# Antibody Fv variants against a Rhodoblastus response regulator

The target is a response regulator receiver domain-containing protein from Rhodoblastus.

Target sequence: MSAICIIDDDCLIRLGIEMVLEDAGFRVRTFSSAAEFLQTGDFSDIDCILTDVEMPGGVTGLDLLAEMGGAAPACPIVVMTGKGEGSFRRAALALGARGYLEKPVPAPRLVAAVSDALRPAAPILAAE

Starting Fv, numbered sequentially along each chain: VH: QITLKESGPTLVKPTQTLTLTCTFSGFSHDPDPPDSSWIRQPPGKALEWLASIYFRDFKMYNPSLKSRLTVTKDTSKNQVVLTMTNMDPVDTATYYCARILDAGLDYWGQGTLVTVSS VL: DIQMTQSPSSLSTSVGDRVTITCRASQDIDDYLAWYQQKPGKAPKLLIYDADNLQSGVASRFSGSGSGTDFTFTISSLQPEDVATYFCQQLYSNPLTFGQGTKLEIK

A model of the two together, with the target as the first chain:
Amino acid sequence: MSAICIIDDDCLIRLGIEMVLEDAGFRVRTFSSAAEFLQTGDFSDIDCILTDVEMPGGVTGLDLLAEMGGAAPACPIVVMTGKGEGSFRRAALALGARGYLEKPVPAPRLVAAVSDALRPAAPILAAE
Amino acid sequence: QITLKESGPTLVKPTQTLTLTCTFSGFSHDPDPPDSSWIRQPPGKALEWLASIYFRDFKMYNPSLKSRLTVTKDTSKNQVVLTMTNMDPVDTATYYCARILDAGLDYWGQGTLVTVSS
Amino acid sequence: DIQMTQSPSSLSTSVGDRVTITCRASQDIDDYLAWYQQKPGKAPKLLIYDADNLQSGVASRFSGSGSGTDFTFTISSLQPEDVATYFCQQLYSNPLTFGQGTKLEIK
Repeated sequence: MSAICIIDDDCLIRLGIEMVLEDAGFRVRTFSSAAEFLQTGDFSDIDCILTDVEMPGGVTGLDLLAEMGGAAPACPIVVMTGKGEGSFRRAALALGARGYLEKPVPAPRLVAAVSDALRPAAPILAAE
Repeated sequence: QITLKESGPTLVKPTQTLTLTCTFSGFSHDPDPPDSSWIRQPPGKALEWLASIYFRDFKMYNPSLKSRLTVTKDTSKNQVVLTMTNMDPVDTATYYCARILDAGLDYWGQGTLVTVSS
Repeated sequence: DIQMTQSPSSLSTSVGDRVTITCRASQDIDDYLAWYQQKPGKAPKLLIYDADNLQSGVASRFSGSGSGTDFTFTISSLQPEDVATYFCQQLYSNPLTFGQGTKLEIK
């Protein structure tokens, strides 16, 4: 069964998001860092990644997006940022993020954003 | 143009189960009904959110009513269905369905009045 | 549950007047607030989203402002067709709660 991956270094934020998504009927896996997530090596059971942008450990959510995104991404990625970090939005969307959320993320917005990311996307426009 | 229409019984006896259907029209190529909410309004009172349903049947319920509510999608008929068990006269209200957009409820049905009376 | 308290509960004023309605949330909801207009016997219509953004197709005399707990809805110059009940809704947390409404009438 496919899952939503949550990547955030704050354990209370991870737990809160996990509870909201599980209550809405999502199956969830959680990781404390992008490095921990990348060490799994197998992403075949993952429907969507919800990742914090700024994380300790040298790999950011934007780094993860750049590694896993592109013209034919393995799965949709939704990024989360801290309050006042709106400058990351343009970069995330340029790297192919399927959604952008500013923390603290309201439960209705969280469920809607993940649901929207799971919808079949329009074809990615070819580079010029 | 997207339109929404609620249908179902207008009179229900106490303890019975209410089933309401929201039918979406003007819907183009998405095989799944739009993300939507059910809201009710008792006569002369405030609106009350009941439930929301999203792509792949992900759902959220008003915690005070969760044990009585079920919301589902019927993609073959482009419909969303609300079921509410153990109806009581205090549940008499106009019931609406509305499309969710991330900024609010942007399209509403006309509503259907459901009276719960013996 | 986040309580939404509207003020005033009713208002009677003249065509051309500036109308101000307030909505107070029981806790910080950032800008996750919408305003609706409901005419008698009709479903609500979305006017304002995210506290201060005008919905497409809505007249420019309507506006909203605020963040956190205190929000204001304004009609700059009241028109006869604006007779309605106005509701705020918070979209910050479940259950999604509405204000009790403000009934607007013309003298």

All structures and effects on binding described here are computed predictions, not measurements.

## Variant 1

What happens when VH Y54→N and VH R56→E are made together?

Result: The variant is predicted to bind far worse than the starting design. In the original CDR-H2, Y54 rests against target helix residues V111, A112 and S115, while R56 forms a salt bridge with target D47. Asparagine offers less surface and glutamate could repel D47, but the variant cannot be placed reliably on the target, and either change may be responsible.

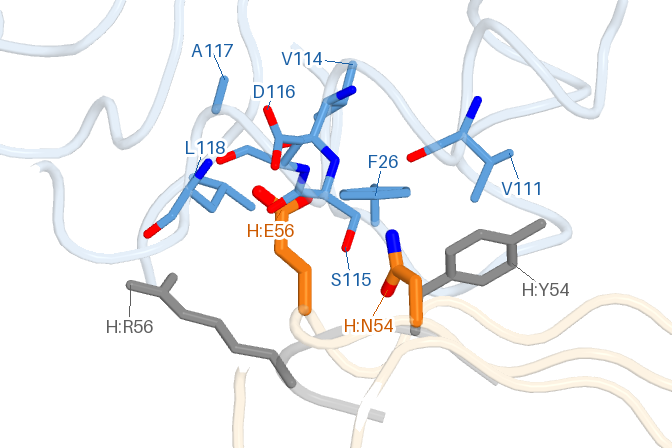
VH Y54→N and R56→E overlaid on the earlier pose near target V111, S115 and L118, with old side chains gray, new ones orange and target residues blue. The close-ups each come from a single predicted structure, whose polar contacts are dashed; the description keeps to bonds found in a majority of the models.

## Variant 2

How does VH F55→D fare?

Result: It is a much poorer predicted binder. VH F55 lies against target L118, R119 and P120, and its backbone hydrogen-bonds to S115. No dependable binding arrangement emerges with aspartate, probably because a partly buried charge is costly here, even beside an arginine.

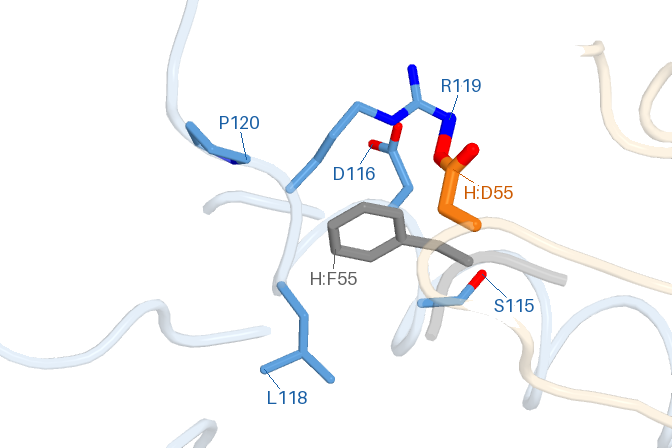
VH F55→D beside target S115, L118, R119 and P120.

## Variant 3

What about VH P34→Y with VH F55→Q?

Result: The pair heavily underperforms the starting design in silico. VH P34, in CDR-H1, only grazes target R119, whereas VH F55 covers L118 through P120. Tyrosine may reshape the loop and glutamine may be too polar for that patch, but the new contacts are too uncertain to tell.

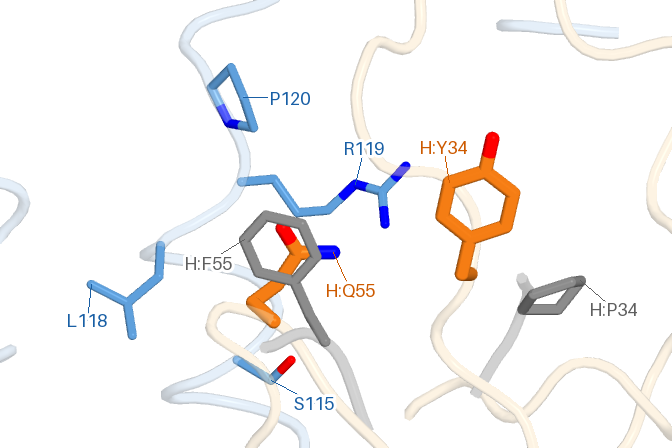
VH P34→Y and F55→Q near target L118, R119 and P120.

## Variant 4

What do VH Y54→V and VL D50→F do?

Result: A far weaker binder is expected, with no trustworthy placement. Valine lacks the ring that VH Y54 lays on the target helix, and phenylalanine cannot keep the salt bridge from VL D50, in CDR-L2, to target R109. The two effects cannot be separated.

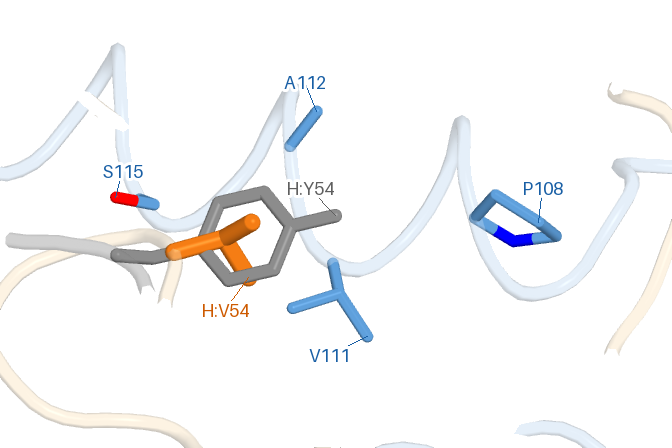
VH Y54→V overlaid on the earlier pose near target V111, A112 and S115.

## Variant 5

How does VH F55→V compare?

Result: It is predicted to bind better and becomes the best design so far. Valine keeps the backbone hydrogen bond to target S115 and the contacts with L118 and R119. It also nestles against S115 and gives up P120, which VH D30 now touches. A compact nonpolar side chain seems to fit this end of the helix better than a ring or a charge.

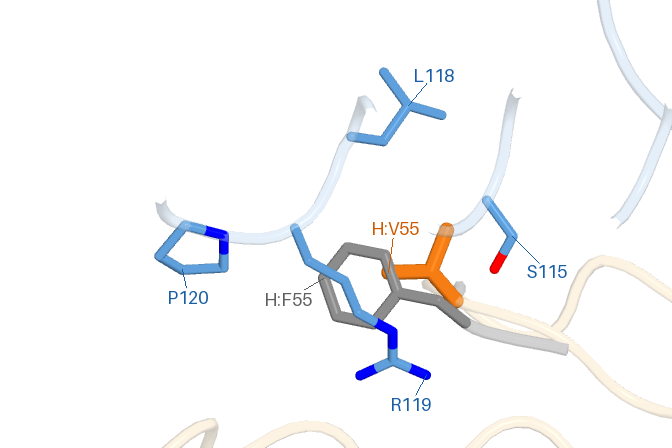
VH F55→V with target S115, L118, R119 and P120.

## Variant 6

With VH V55 carried forward, what is the effect of VH P34→Q?

Result: The variant is predicted to bind far worse, and its position on the target is unclear. The proline's faint contact with target R119 does not explain this. Its rigid ring may instead shape CDR-H1 so that VH D30 and D35 can reach that arginine.

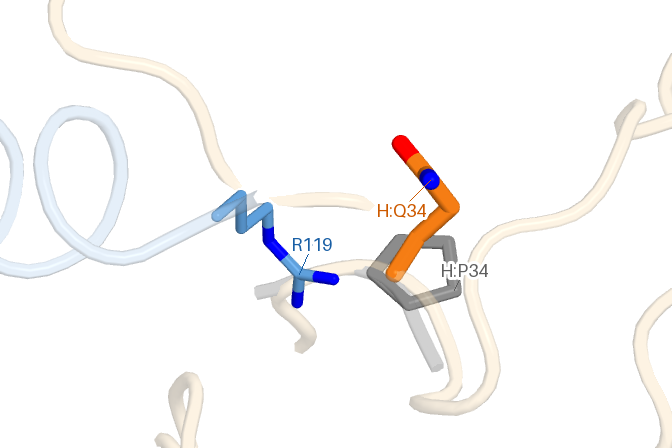
VH P34→Q next to target R119.

## Variant 7

What follows from VH Y54→F plus VL Y92→R?

Result: This is a far poorer predicted binder, without a reliable modelled complex. The VH change removes only a hydroxyl from the ring facing target V111, A112 and S115. The VL change replaces a CDR-L3 ring touching target P106 with a flexible, positive side chain. Either could account for the drop.

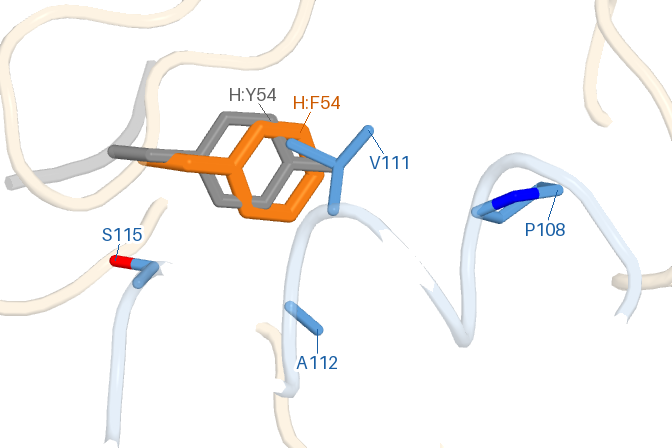
VH Y54→F superimposed on the earlier pose beside target V111, A112 and S115.

## Variant 8

How do VH D35→S and VH Y54→V perform together?

Result: They underperform by a wide margin in silico, leaving the new contacts undetermined. VH D35 hydrogen-bonds to target S115 and pairs with the charge of R119. Serine removes that negative charge while valine shrinks the surface offered to the same helix, so both may contribute.

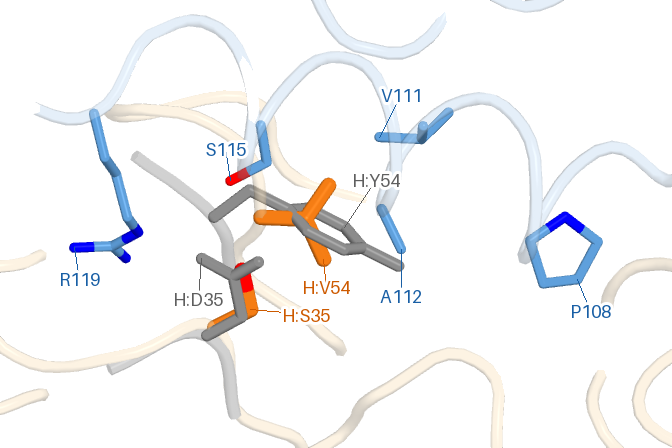
VH D35→S and Y54→V laid onto the earlier pose near target V111, S115 and R119.

## Variant 9

What does VH K59→P do?

Result: It is expected to be a much weaker binder. VH K59 shares a backbone-to-backbone hydrogen bond with target A24, whereas proline makes no consistent contact. VH V55 also loses touch with target R119, and gains elsewhere, including a salt bridge from VH D102 to target R109, do not compensate. Proline lacks an amide hydrogen and restricts the backbone, so it plausibly distorts CDR-H2.

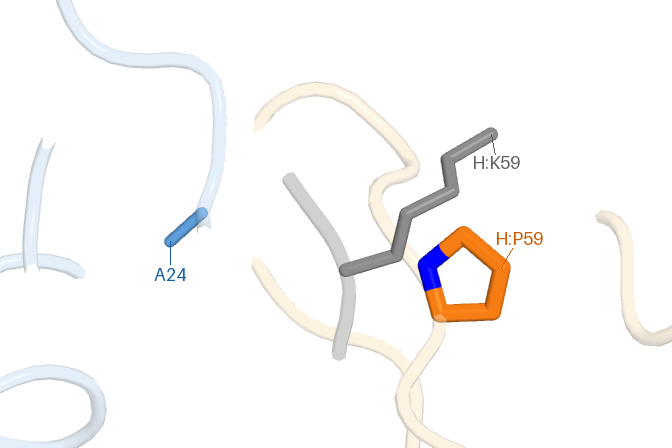
VH K59→P beside target A24.

## Variant 10

Where does VH D30→Q rank?

Result: It is predicted to bind worse than the best design so far. The aspartate touches target R119 and P120 and forms a salt bridge with R119. Glutamine hydrogen-bonds to R119 and the P120 backbone, but the salt bridge goes, as does a backbone hydrogen bond from VH D32 to R119. Neutral bonds appear to be an incomplete substitute for the charge pair.

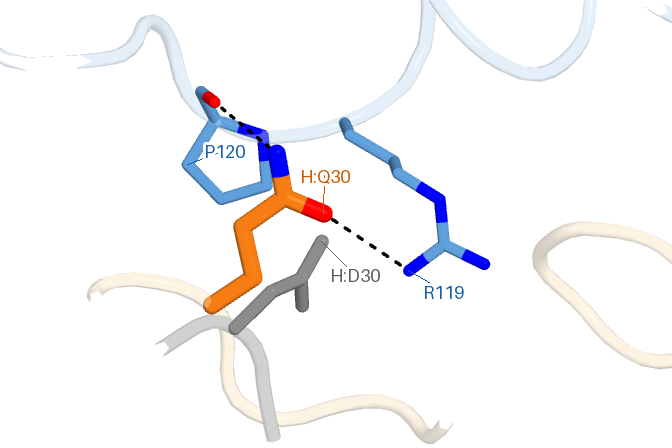
VH D30→Q with target R119 and P120.

## Variant 11

What happens with VH P34→Y alone?

Result: The variant is a far poorer predicted binder and finds no convincing position. Tyrosine and glutamine differ greatly, yet both are costly in place of a proline that scarcely reaches target R119. This supports a role in loop shape, or a lack of room for larger residues. It also means variant 3 cannot be blamed specifically on VH F55→Q.

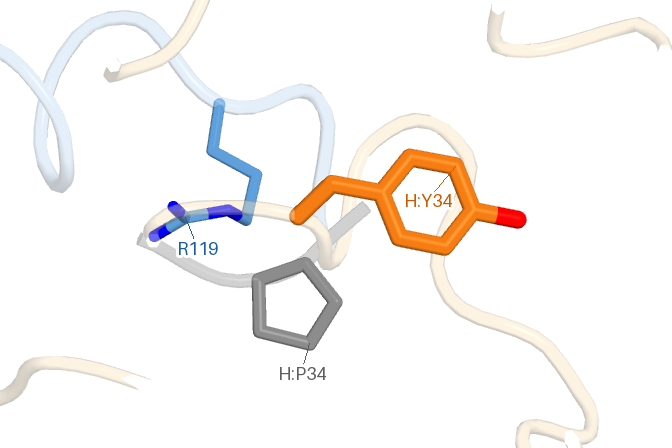
VH P34→Y next to target R119.

## Variant 12

How does VH R56→W fare alongside VL Y92→R?

Result: Predicted binding is much worse, and the new interface is uncertain. VH R56 pairs with target D47 and leans on L118, and bulky, neutral tryptophan cannot supply that salt bridge. The VL ring beside target P106 is replaced too, so neither change can be singled out.

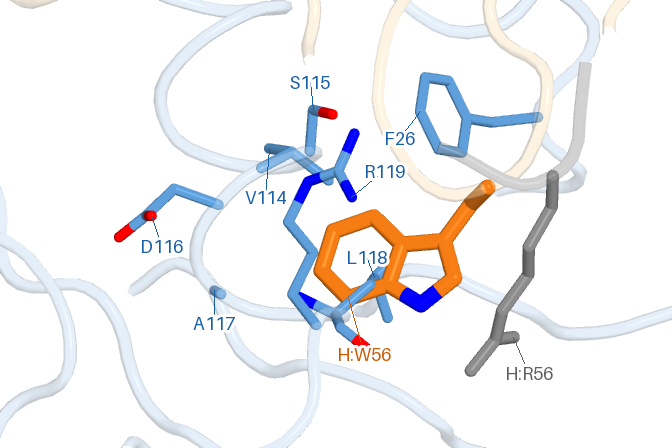
VH R56→W overlaid on the earlier pose near target F26, S115 and L118.

## Variant 13

What is the effect of VH V55→W?

Result: It greatly underperforms in silico. Valine fits against target S115, L118 and R119, while tryptophan yields no credible placement. Since valine also outranks phenylalanine, the likely explanation is limited space: being nonpolar is not enough here.

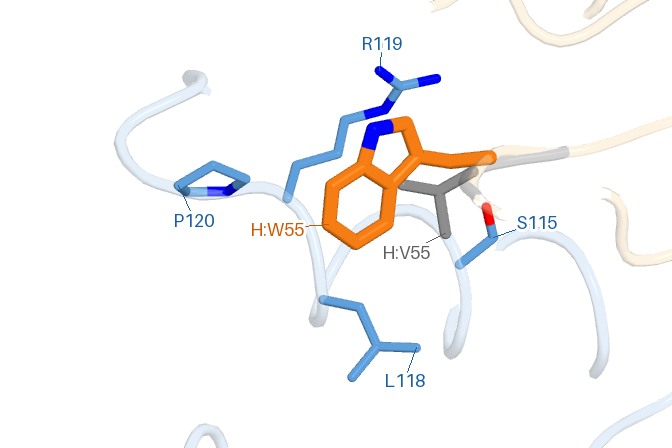
VH V55→W among target S115, L118, R119 and P120.

## Variant 14

What does VL N94→F do?

Result: It is expected to be a far stronger binder and becomes the best design so far. In CDR-L3, the asparagine only brushes target P108, whereas phenylalanine sits against both A107 and P108. Nearby, VH M60 trades contact with target V111 for D23. The ring probably helps by covering nonpolar surface at the start of the helix that a small polar side chain leaves exposed.

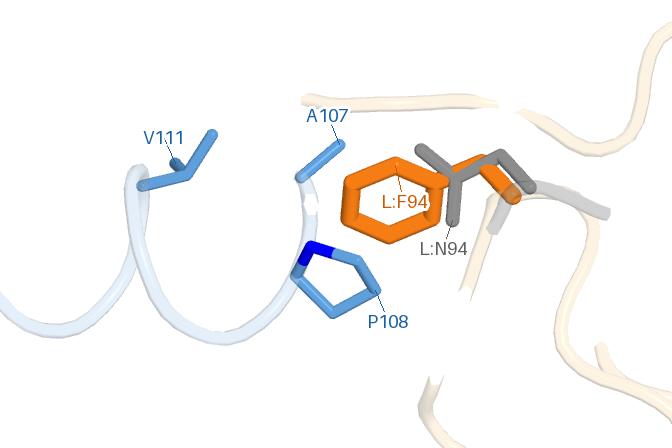
VL N94→F beside target A107, P108 and V111.

## Variant 15

With VL F94 carried forward, what comes of VH F58→H and VH M60→R?

Result: The pair outperforms the best design so far in silico, and both changes are kept. VH F58 lies along target A24, G25 and F26. Histidine stays against G25 and F26, reaches S2, and hydrogen-bonds to both S2 and the A24 backbone. VH R60 touches target D23 and A24, as methionine does.

Elsewhere, VH H29 gains contact with target A122, and VH K59 loses its backbone bond to A24, suggesting that this bond is dispensable here. A polar ring and a positive charge near D23 could each suit this edge of the site, but neither is tested alone.

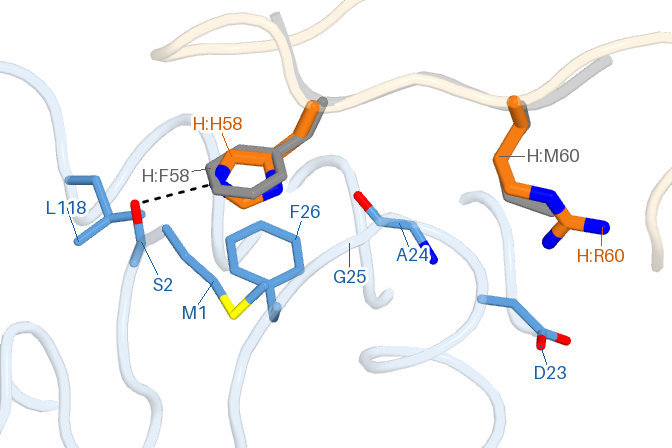
VH F58→H and M60→R with target S2, D23, A24, G25 and F26.

## Variant 16

How does VH R56→I compare?

Result: It is a much poorer predicted binder. Arginine forms a salt bridge with target D47 and a hydrogen bond to the L118 backbone. Isoleucine touches F26, S115 and L118 but can make neither bond. VH D32 and P33 also lose backbone bonds to target R119, although VH R60 gains a salt bridge with target D23. Arginine's reach and charge seem to matter, consistent with the paired glutamate and tryptophan variants.

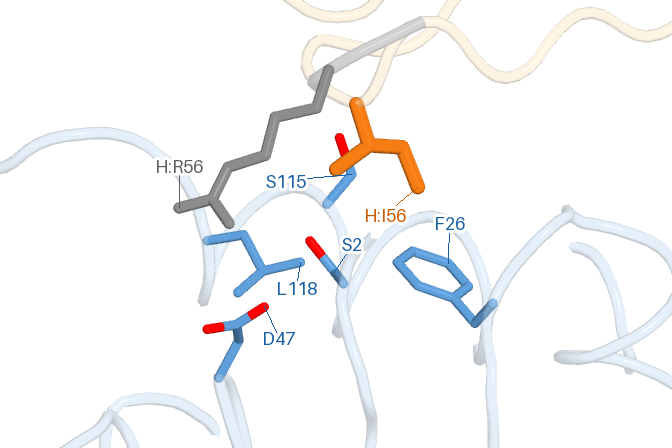
VH R56→I near target F26, D47, S115 and L118.

## Variant 17

What about VL D30→R with VL Y92→E?

Result: Predicted binding is essentially unchanged, and neither change is kept. VL position 30 exchanges a salt bridge with target K83 for contact with P104 and a hydrogen bond to its backbone. VL Y92 only skims target P106, A107 and P108, while E92 makes a backbone-to-backbone bond with A107. Gains and losses may cancel, or both positions may matter little.

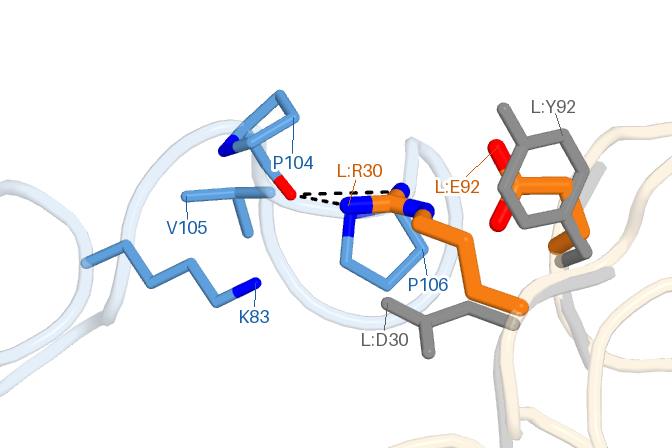
VL D30→R and Y92→E near target K83, P104 and P106.

## Which design ranks highest?

Variant 15 is the overall best and is predicted to bind far better than the starting design. It carries VH F55→V, VH F58→H, VH M60→R and VL N94→F, and its interface is modelled with confidence.

Final sequence: VH: QITLKESGPTLVKPTQTLTLTCTFSGFSHDPDPPDSSWIRQPPGKALEWLASIYVRDHKRYNPSLKSRLTVTKDTSKNQVVLTMTNMDPVDTATYYCARILDAGLDYWGQGTLVTVSS VL: DIQMTQSPSSLSTSVGDRVTITCRASQDIDDYLAWYQQKPGKAPKLLIYDADNLQSGVASRFSGSGSGTDFTFTISSLQPEDVATYFCQQLYSFPLTFGQGTKLEIK

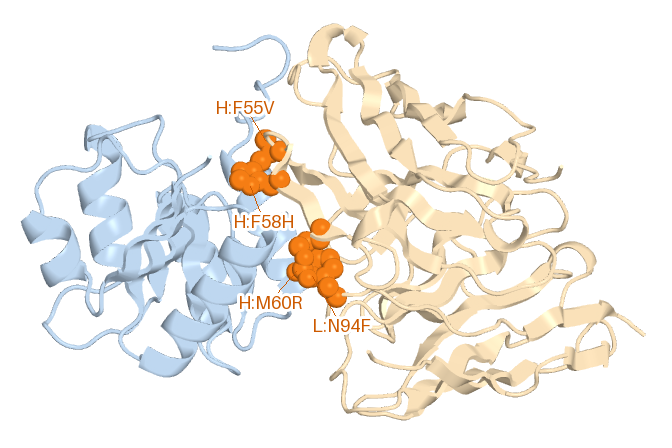
The whole final complex, with the target pale blue, the binder pale orange and side chains that differ from the start as orange spheres.

## What does this target want from a binder?

The predictions favor well-sized nonpolar side chains at both ends of one target helix: an aromatic ring at VL 94 against A107 and P108, and compact valine at VH 55 against S115 and L118. VH Y54 covers the middle and seems worth keeping, though it is never changed alone.

Around that helix, they favor complementary charges. The clearest cases are VH R56 with target D47 and VH D30 with target R119. VH D35 with R119 and VL D50 with R109 fit the pattern, but are changed only in pairs. Near target S2 and D23 through F26, VH H58 and R60 are favored as a combination.

The predictions argue against aspartate or a very bulky ring at VH 55, proline at VH 59, and removing the charge at VH 30 or 56. They also favor keeping VH P34, which hardly contacts the target but may hold its loop in shape.